Target, an N-acetyltransferase from the Terrabacteria group (possibly one domain of it): MNEIIALQKYENEAQLAKELIRGFWLAHGDYVITDEEAAENLAAWTDKGHVFYFILKEEIPIGFVHLGSRGAEVDWIEDLFVLPEYQGNGYGSHAIALVEAR

Starting minibinder: ERRRLNFSFLFFLDGDSYIRIFFDPGLNVRFVIGDIDDAAKPSSEFKPSDAPPFELTPEEIDELSKFLKEEKPPNYDLFKDVLDYYKKKKE

Predicted complex (target, then binder):
Amino acid sequence: MNEIIALQKYENEAQLAKELIRGFWLAHGDYVITDEEAAENLAAWTDKGHVFYFILKEEIPIGFVHLGSRGAEVDWIEDLFVLPEYQGNGYGSHAIALVEAR
Amino acid sequence: ERRRLNFSFLFFLDGDSYIRIFFDPGLNVRFVIGDIDDAAKPSSEFKPSDAPPFELTPEEIDELSKFLKEEKPPNYDLFKDVLDYYKKKKE
Repeated sequence: MNEIIALQKYENEAQLAKELIRGFWLAHGDYVITDEEAAENLAAWTDKGHVFYFILKEEIPIGFVHLGSRGAEVDWIEDLFVLPEYQGNGYGSHAIALVEAR
Repeated sequence: ERRRLNFSFLFFLDGDSYIRIFFDPGLNVRFVIGDIDDAAKPSSEFKPSDAPPFELTPEEIDELSKFLKEEKPPNYDLFKDVLDYYKKKKE
């Protein structure tokens, strides 16, 4: 597969990030969260010791990686999400490899 | 040099419960079961070295294993992709 995966660190793209977070909850259990709940989730995942990356397939946002680095010796991939229509193509593992190379 | 990462992955269960599966780079696995209301909260105080021994009963472990193998829950393909990545990395 010749698809190009890249990571983009969250800065101020709150609406895009919240849309992906809502998709995460919906895909995982049909849980519909409010805008306020999505905003709280995003705030927690971008607070001190956390990093949020968009996963881009040829510049199209298809998911995210949420890292927890709260003073631990080893970073944690806390959450990984790829939109259901993009799963099964190796994009998740590709994103993880990019995180590990950073 | 490449980071050494621990990984966690979330599955939702019936009855508003979840299971979160933790991996270290050696594929040592730990589990947490909890209420879905807690799953949305970040593990901001969680550290890899502080992960408690998981206390699934033998019956719960069997049920989880059967569920993951037979039902292929939503996102199973993503989970398997990640697991296969780390298996290759050990080789």

Every structure and outcome here is a computer prediction, with nothing measured in a lab.

## Round 1

Q: The binder's edits are asparagine 6 to leucine, phenylalanine 12 to tyrosine and aspartate 81 to valine. Asn6 pairs its backbone with target Asp75 and Ile77, Phe12 rests on target Trp25, His28 and Gly29, and Asp81 hydrogen-bonds to target Ser93. Is the variant predicted to retain less affinity than the starting design?

A: Yes, it retains less, and the starting design stays. No reliable pose emerges. Valine cannot make aspartate's side-chain hydrogen bond, but any of the edits could be responsible.

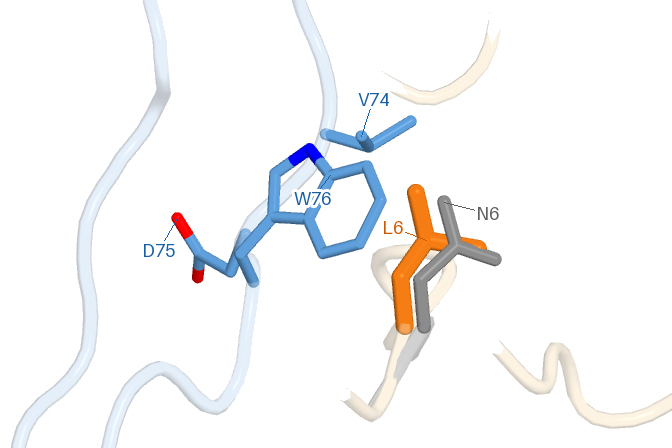
Asparagine 6 to leucine near target Val74, Asp75 and Trp76, with the old side chain gray, the new one orange and the target blue. Here and below, any dashes link polar atoms that lie close in one sampled model; the discussion ignores those that don't recur across predictions.

## Round 2

Q: Binder Phe7 lies against target Ile77, Leu80 and Ile96, Ser8 hydrogen-bonds to the backbone of target Ile77 and Glu78, and Phe46's backbone bonds to target Arg70. Do phenylalanine 7 to tryptophan, serine 8 to histidine and phenylalanine 46 to leucine leave predicted binding better or worse?

A: Neither; it looks about equal, so the starting design stays. Trp7 keeps only target Ile77, His8 engages target Glu78, and Leu46 grazes target Arg70. Small gains along the binder's third helix may offset the losses.

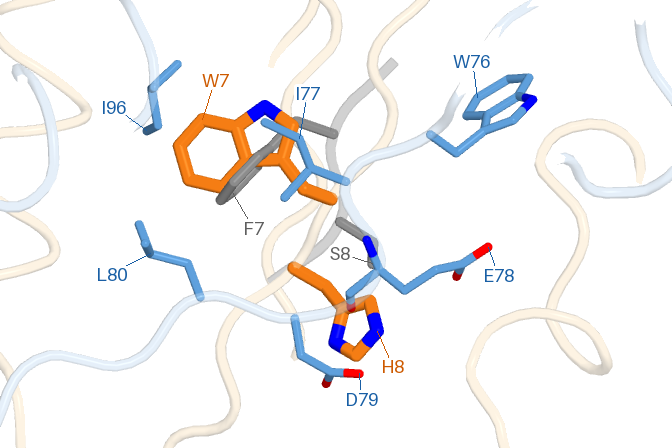
Serine 8 to histidine and phenylalanine 7 to tryptophan, near target Trp76 through Leu80 and Ile96.

## Round 3

Q: In the binder's first helix, Ile36 brushes target Trp25 and Pro42 brushes target Ala44. With isoleucine 36 to arginine and proline 42 to lysine, would the modelled complex be more or less stable?

A: More stable, and both edits carry forward. Arg36 lies against target Tyr31 and bonds to it through the backbone, while Lys42 makes no lasting contact. Reaching Tyr31 may help, as may removing a proline from a helix.

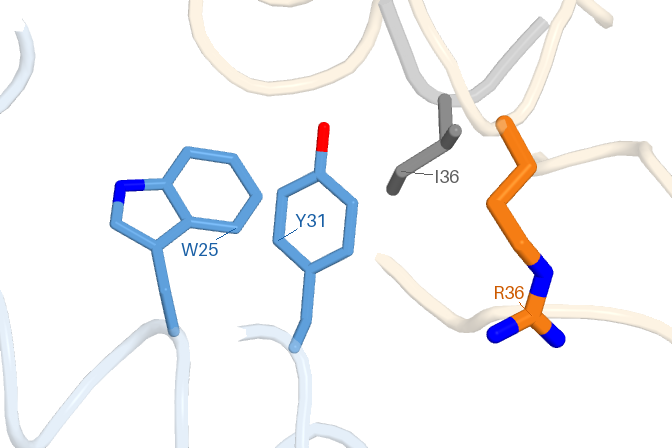
Isoleucine 36 to arginine, with target Trp25 and Tyr31.

## Round 4

Q: Binder Asn75 hydrogen-bonds to target Gln87, Asp77 skims target Gln87 and Gly88, and Tyr86 touches target Ile96 and bonds to target Glu100. Would asparagine 75 to serine, aspartate 77 to alanine and tyrosine 86 to glutamate help or hurt the predicted interaction?

A: Hurt, so they are dropped. The pose is too uncertain to read, though Glu86 might be repelled by target Glu100.

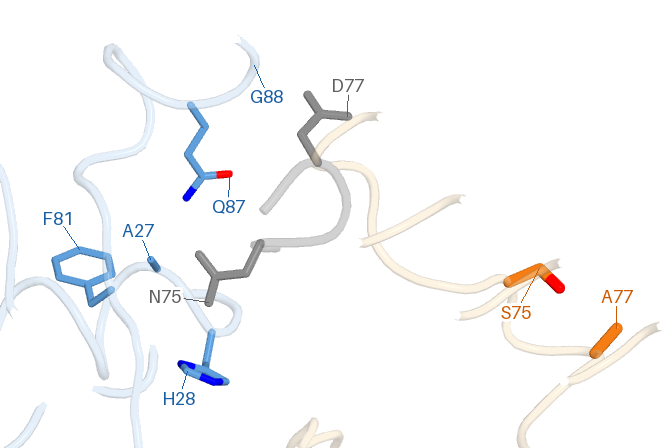
Asparagine 75 to serine and aspartate 77 to alanine, overlaid on the earlier pose near target His28, Gln87 and Gly88.

## Round 5

Q: Binder Arg20, on the second strand, forms a salt bridge with target Asp79 and bonds to the backbone of target Glu78, but sits near the like-charged target Arg70. What does arginine 20 to tyrosine do to the complex's predicted strength?

A: It weakens it, leaving no dependable pose, and Arg20 stays. The salt bridge, which neutral tyrosine cannot form, probably outweighs any repulsion from target Arg70.

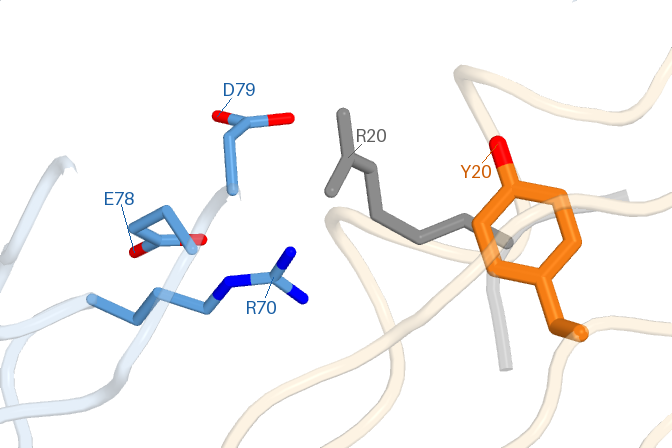
Arginine 20 to tyrosine, with target Arg70, Glu78 and Asp79.

## Round 6

Q: Binder Ala40 contacts target Trp25 and Asn41, Phe46's backbone bonds to target Arg70, and Asn75 bonds to target Gln87. Is a variant with alanine 40 to phenylalanine, phenylalanine 46 to tyrosine and asparagine 75 to leucine worth pursuing for binding?

A: No, it is predicted to bind far worse. Without a trustworthy pose, no contact explains the drop and no single edit can be blamed.

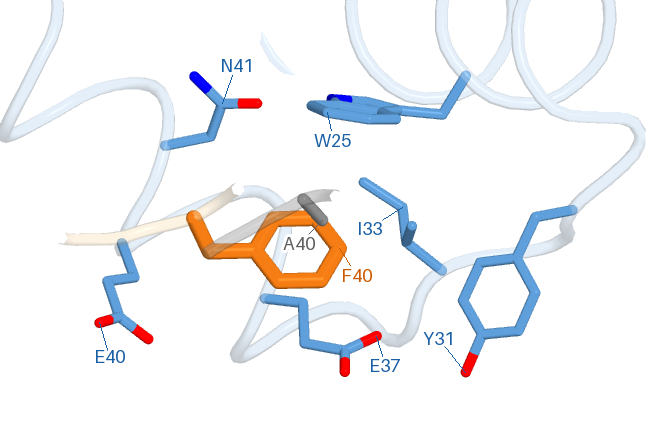
Alanine 40 to phenylalanine, with target Trp25, Tyr31, Ile33, Glu37, Glu40 and Asn41.

## Round 7

Q: Binder Phe7 now rests only on target Ile77, and Asn75, in a loop, bonds to target Gln87. With phenylalanine 7 to isoleucine and asparagine 75 to methionine, is less affinity expected than for the best design so far?

A: No, more is expected, and both edits are kept. Ile7 holds target Ile77, while Met75 settles against target Ala27, His28 and Phe81. A flexible nonpolar chain plausibly suits this patch, though isoleucine's preference for strands could also contribute.

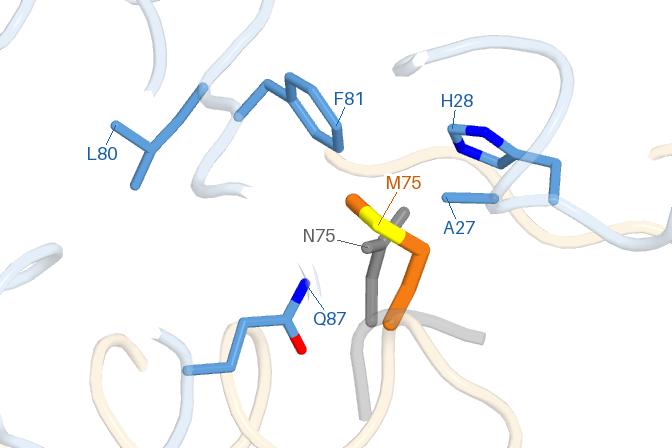
Asparagine 75 to methionine, with target Ala27, His28, Leu80, Phe81 and Gln87.

## Round 8

Q: Binder Leu10, on the first strand, sits against target Trp25 and His28, and Met75 covers target Ala27, His28 and Phe81. Do leucine 10 to histidine and methionine 75 to threonine leave predicted binding better or worse?

A: Worse, so neither is kept. His10 adds target Phe24 and a hydrogen bond to target Asp79, but the shorter Thr75 misses target Phe81. Lost nonpolar packing may outweigh the new bond.

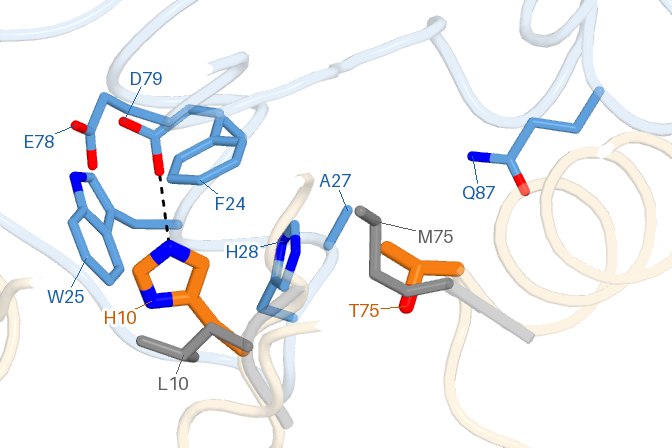
Leucine 10 to histidine and methionine 75 to threonine, near target Phe24, Trp25, Ala27, His28 and Asp79.

## Round 9

Q: Binder Asp24, on the second strand, has no consistent target contact. With aspartate 24 to glutamate, would the modelled complex be more or less stable?

A: Less stable, so Asp24 stays. Glu24 reaches target Trp76, but binder Leu10 loses its packing on target His28, and binder Met75 leaves target Ala27. The longer side chain may nudge the binder out of its fit.

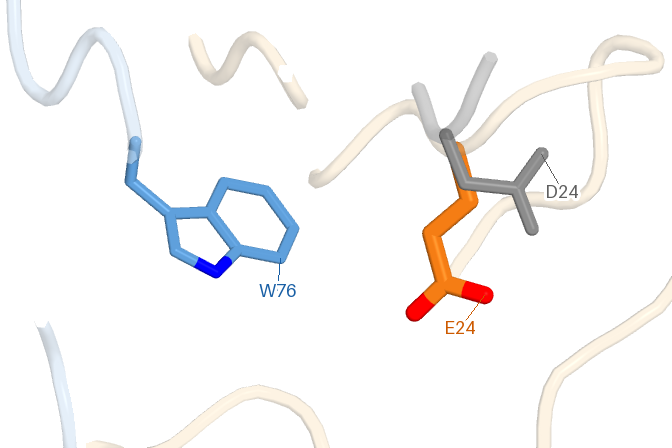
Aspartate 24 to glutamate, with target Trp76.

## Round 10

Q: Binder Leu10 leans on target Trp25 and His28, with a backbone bond to the latter, while Ser43 only grazes target Trp25 and Arg70. Would leucine 10 to isoleucine and serine 43 to phenylalanine help or hurt the predicted interaction?

A: Hurt, badly, and both are discarded. Phe43 meets target Trp25, but the binder shifts: Ile10 hardly reaches target His28, and Arg36 leaves target Tyr31. The added ring or isoleucine's earlier branching may crowd this area.

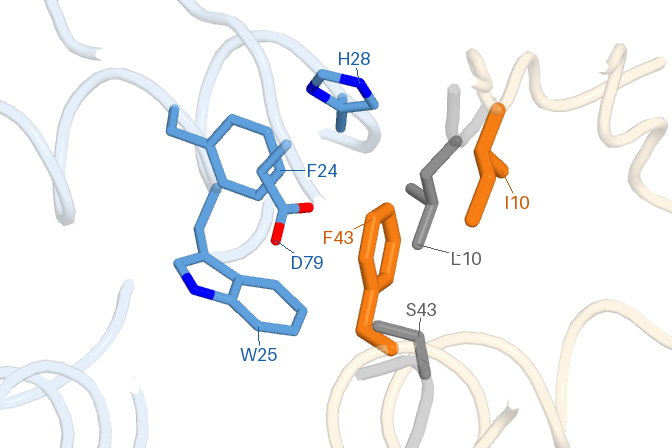
Leucine 10 to isoleucine and serine 43 to phenylalanine, near target Phe24, Trp25, His28 and Asp79.

## Round 11

Q: Binder Arg4 brushes target Glu100, Asp81 hydrogen-bonds to target Gly92 and Ser93, and Val82 touches target Ile96. What do arginine 4 to leucine, aspartate 81 to phenylalanine and valine 82 to methionine do to the complex's predicted strength?

A: They weaken it and are dropped. Leu4 grazes target Val74, Phe81 lies on target Ser93 and Ile96 without hydrogen bonds, and Met82 finds no steady partner. Aspartate probably caps the start of this target helix, which a ring cannot do.

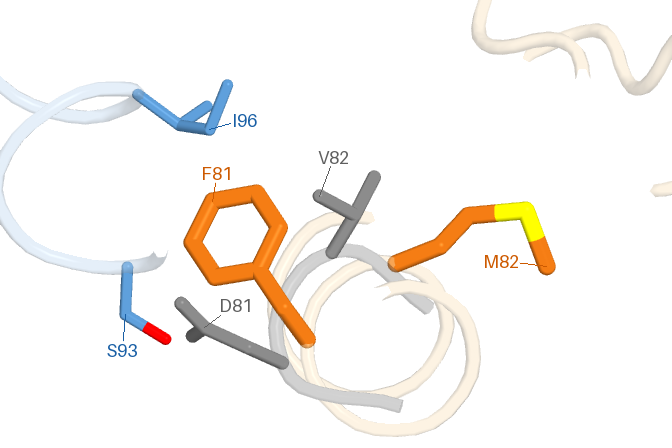
Aspartate 81 to phenylalanine and valine 82 to methionine near target Ser93 and Ile96, with the old binder overlaid on the new pose.

## Round 12

Q: Binder Pro48, in a loop, rests on target Arg70 and Trp76. Is proline 48 to leucine worth pursuing for binding?

A: Yes, it is predicted to bind better and becomes the best design so far. Leu48 keeps both contacts and adds a backbone-to-backbone hydrogen bond with target Arg70. Leucine has the backbone NH that proline lacks, and allows the loop more freedom; either could explain the gain.

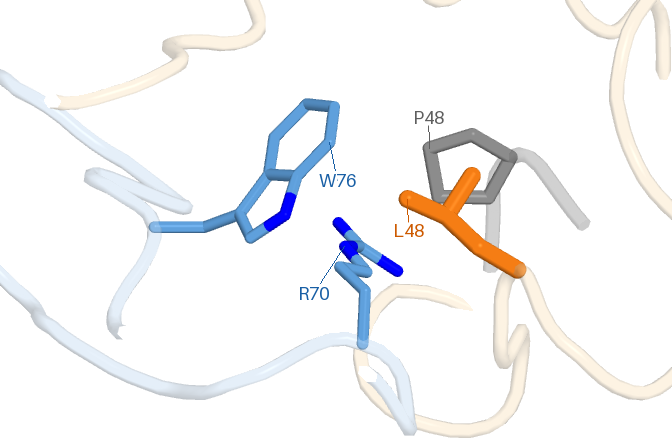
Proline 48 to leucine, with target Arg70 and Trp76.

## Round 13

Q: Binder Arg36 engages target Gly29 and Tyr31, Met75 covers target Phe24, Ala27, His28 and Phe81, and Tyr85 lies along the target helix from Ser93 to Glu100. With arginine 36 to glutamate, methionine 75 to glutamine and tyrosine 85 to glutamate, is less affinity expected?

A: Yes, far less, and none is kept. No credible pose forms. Adding negative charge against an acidic target is one possible cause, and lost packing is another.

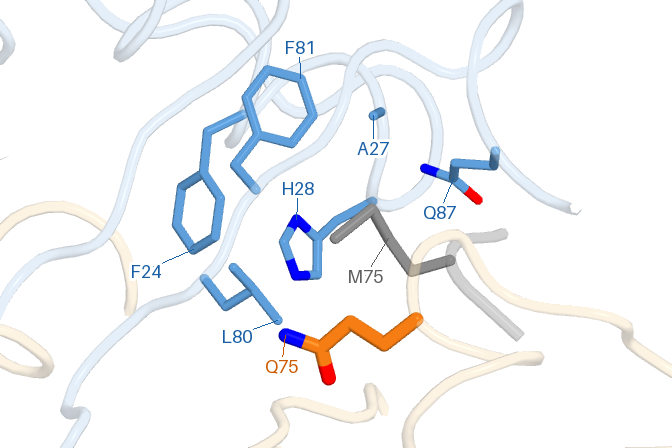
Methionine 75 to glutamine, overlaid on the earlier pose near target Phe24, Ala27, His28 and Phe81.

## Round 14

Q: Binder Arg3 forms a salt bridge with target Asp75, Phe12 contacts target Trp25, His28 and Tyr31, and Met75 fills the patch beside target Phe81. Do arginine 3 to leucine, phenylalanine 12 to tryptophan and methionine 75 to glutamine leave predicted binding better or worse?

A: Far worse, so all are dropped. Leu3 loses the salt bridge, and Trp12 leaves target Trp25. Gln75 hydrogen-bonds to target His28 and Gln87 but gives up target Phe24, Ala27 and Phe81. The new polar bonds apparently cannot repay these losses.

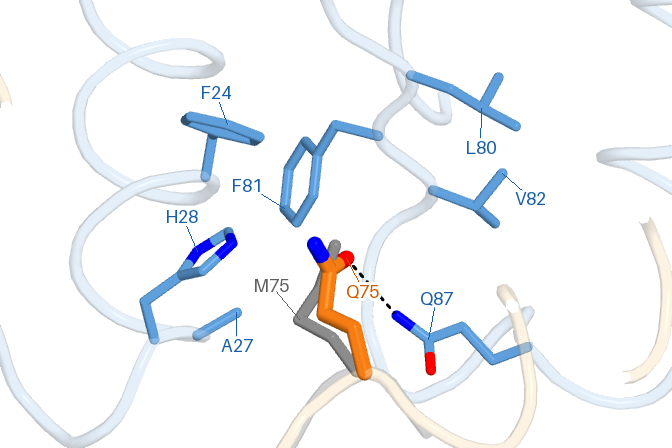
Methionine 75 to glutamine, with target Phe24, Ala27, His28, Phe81 and Gln87.

## Round 15

Q: Binder Phe11 skims target His28, Phe46 skims target Arg70, and Lys47 lies against that arginine. With phenylalanine 11 to isoleucine, phenylalanine 46 to tyrosine and lysine 47 to aspartate, would the modelled complex be more or less stable?

A: Much less stable, and the variant is set aside. There is no reliable pose to explain why. Tyr46 also features in round 6's large drop, which makes it a suspect, though it is not tested alone.

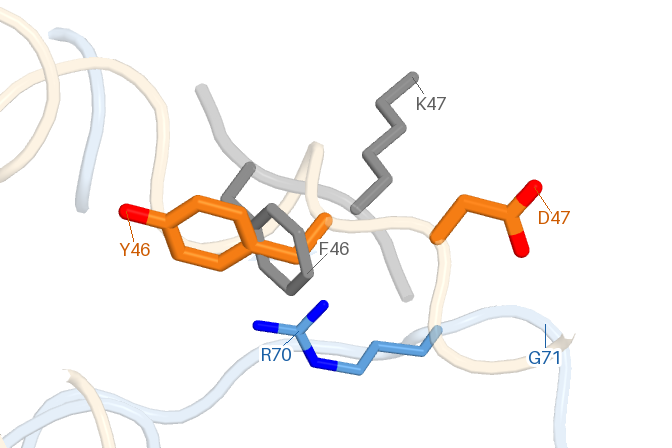
Phenylalanine 46 to tyrosine and lysine 47 to aspartate, with target Arg70 and Gly71.

## Round 16

Q: Binder Leu10 contacts target Trp25 and His28, and Ala40 contacts target Trp25 and Asn41. Would leucine 10 to glutamine and alanine 40 to arginine help or hurt the predicted interaction?

A: Hurt, by a wide margin, so neither stays. Gln10 bonds to target Asp79 but leaves target His28, while Arg40 forms a salt bridge with target Glu37. Polar groups may be costly beside the target's aromatic rings, even when they find partners.

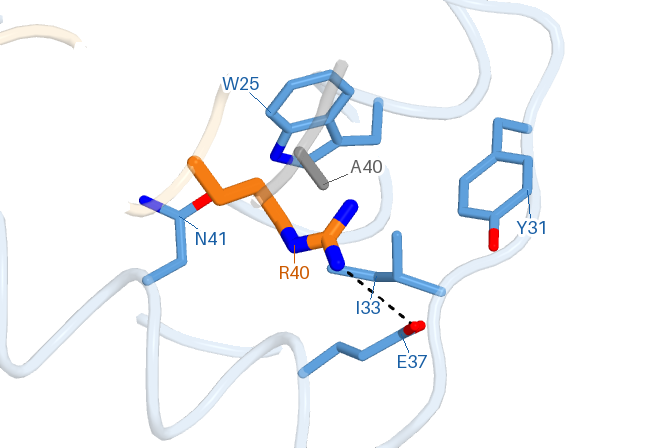
Alanine 40 to arginine, with target Trp25, Tyr31, Ile33, Glu37 and Asn41.

## Round 17

Q: Binder Leu5, just before the first strand, nestles against target Asp75, Ile77 and Val99. What does leucine 5 to valine do to the complex's predicted strength?

A: It weakens it, and Leu5 stays. Val5 keeps target Ile77 and Val99 but trades Asp75 for Glu100, and binder Arg2 loses its salt bridge to that glutamate. Valine is probably too short to fill the space equally well.

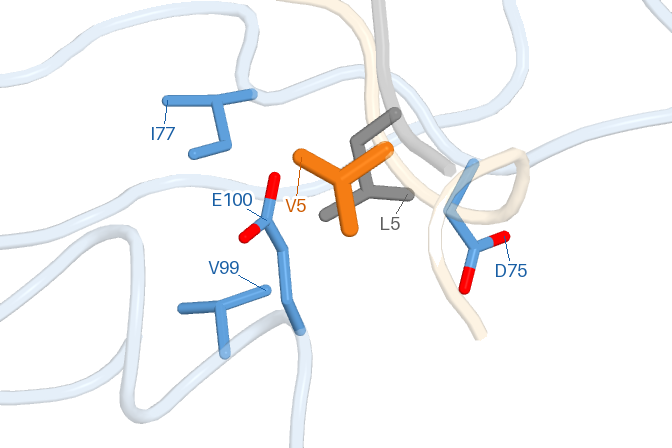
Leucine 5 to valine, with target Asp75, Ile77, Val99 and Glu100.

## Round 18

Q: Binder Phe11 grazes target His28, Ala40 contacts target Trp25 and Asn41, and Lys47 rests on target Arg70. Is a variant with phenylalanine 11 to leucine, alanine 40 to phenylalanine and lysine 47 to serine worth pursuing for binding?

A: Yes, it is predicted to bind better, and all three carry forward. Leu11 remains peripheral, Ser47's backbone bonds to target Arg70, and Phe40 spreads across target Trp25, Tyr31, Ile33, Glu37, Glu40 and Asn41. Filling this hollow may help, as may removing a positive charge beside Arg70. Phe40 also appears in round 6, so its effect seems to depend on, or be masked by, accompanying edits.

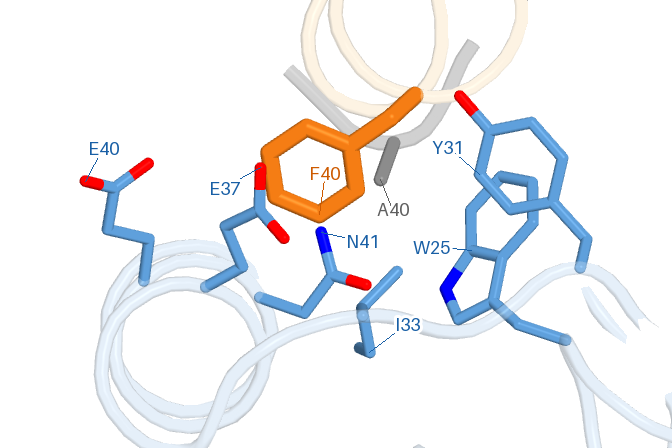
Alanine 40 to phenylalanine, with target Trp25, Tyr31, Ile33, Glu37, Glu40 and Asn41.

## Round 19

Q: Binder Phe12 contacts target Trp25, His28 and Tyr31, and Ser47's backbone bonds to target Arg70. With phenylalanine 12 to leucine and serine 47 to valine, is less affinity expected than for the best design so far?

A: Yes, far less, and both are dropped. Leu12 touches only target Gly29 and Tyr31, and Val47 loses the bond. Phenylalanine's particular shape may matter, since variants carrying tyrosine or tryptophan there also rank lower, though always alongside other edits.

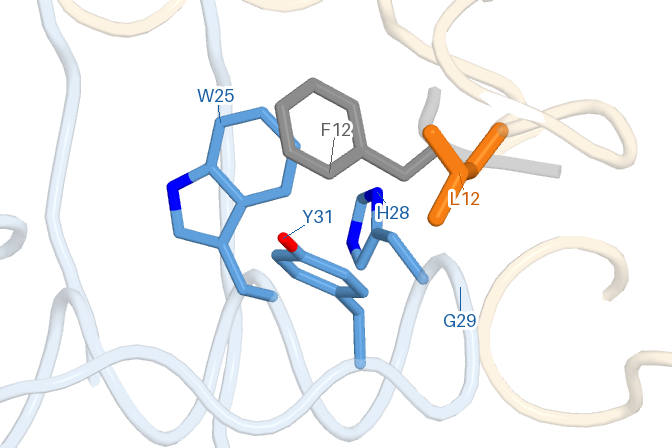
Phenylalanine 12 to leucine near target Trp25, His28, Gly29 and Tyr31, with the old binder overlaid on the new pose.

## What the target wants

The best design overall comes from round 18 and is predicted to bind far better than the start, with a confidently modelled interface. It carries Ile7, Leu11, Arg36, Phe40, Lys42, Ser47, Leu48 and Met75.

Final sequence: ERRRLNISFLLFLDGDSYIRIFFDPGLNVRFVIGDRDDAFKKSSEFSLSDAPPFELTPEEIDELSKFLKEEKPPMYDLFKDVLDYYKKKKE

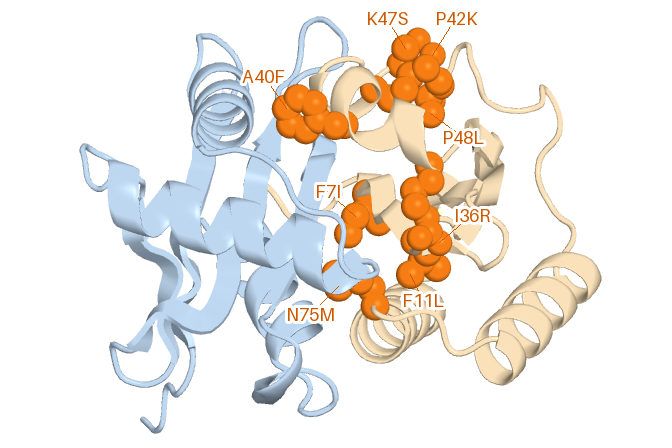
The final complex, with the target pale blue, the binder pale orange and side chains that differ from the start as orange spheres.

The predictions favor a binder strand whose Asn6 and Ser8 pair with the backbone of target Asp75 and Ile77, supported by nonpolar Leu5 and Ile7. Around target Trp25, His28 and Tyr31, they favor close packing from binder Leu10, Phe12 and Phe40, with Arg36 alongside. Long, flexible methionine at binder position 75 suits the patch by target Phe81, and leucine at 48 suits target Trp76 better than proline does.

The favored polar anchors are binder Arg20 against target Asp79, and binder Asp81 against target Ser93. The binder's third helix also sets Leu78 against target Leu80 through Val82, lays Val82, Tyr85 and Tyr86 on target Ile96, and offers Lys89 to target Glu100.

Single edits argue against losing binder Arg20, shortening Leu5 or lengthening Asp24. Less certainly, grouped edits argue against polar residues at binder positions 10 and 75, replacing Phe12 or Asp81, tyrosine at 46, and acids facing target Glu100. In these models, a new hydrogen bond or salt bridge seldom makes up for lost packing.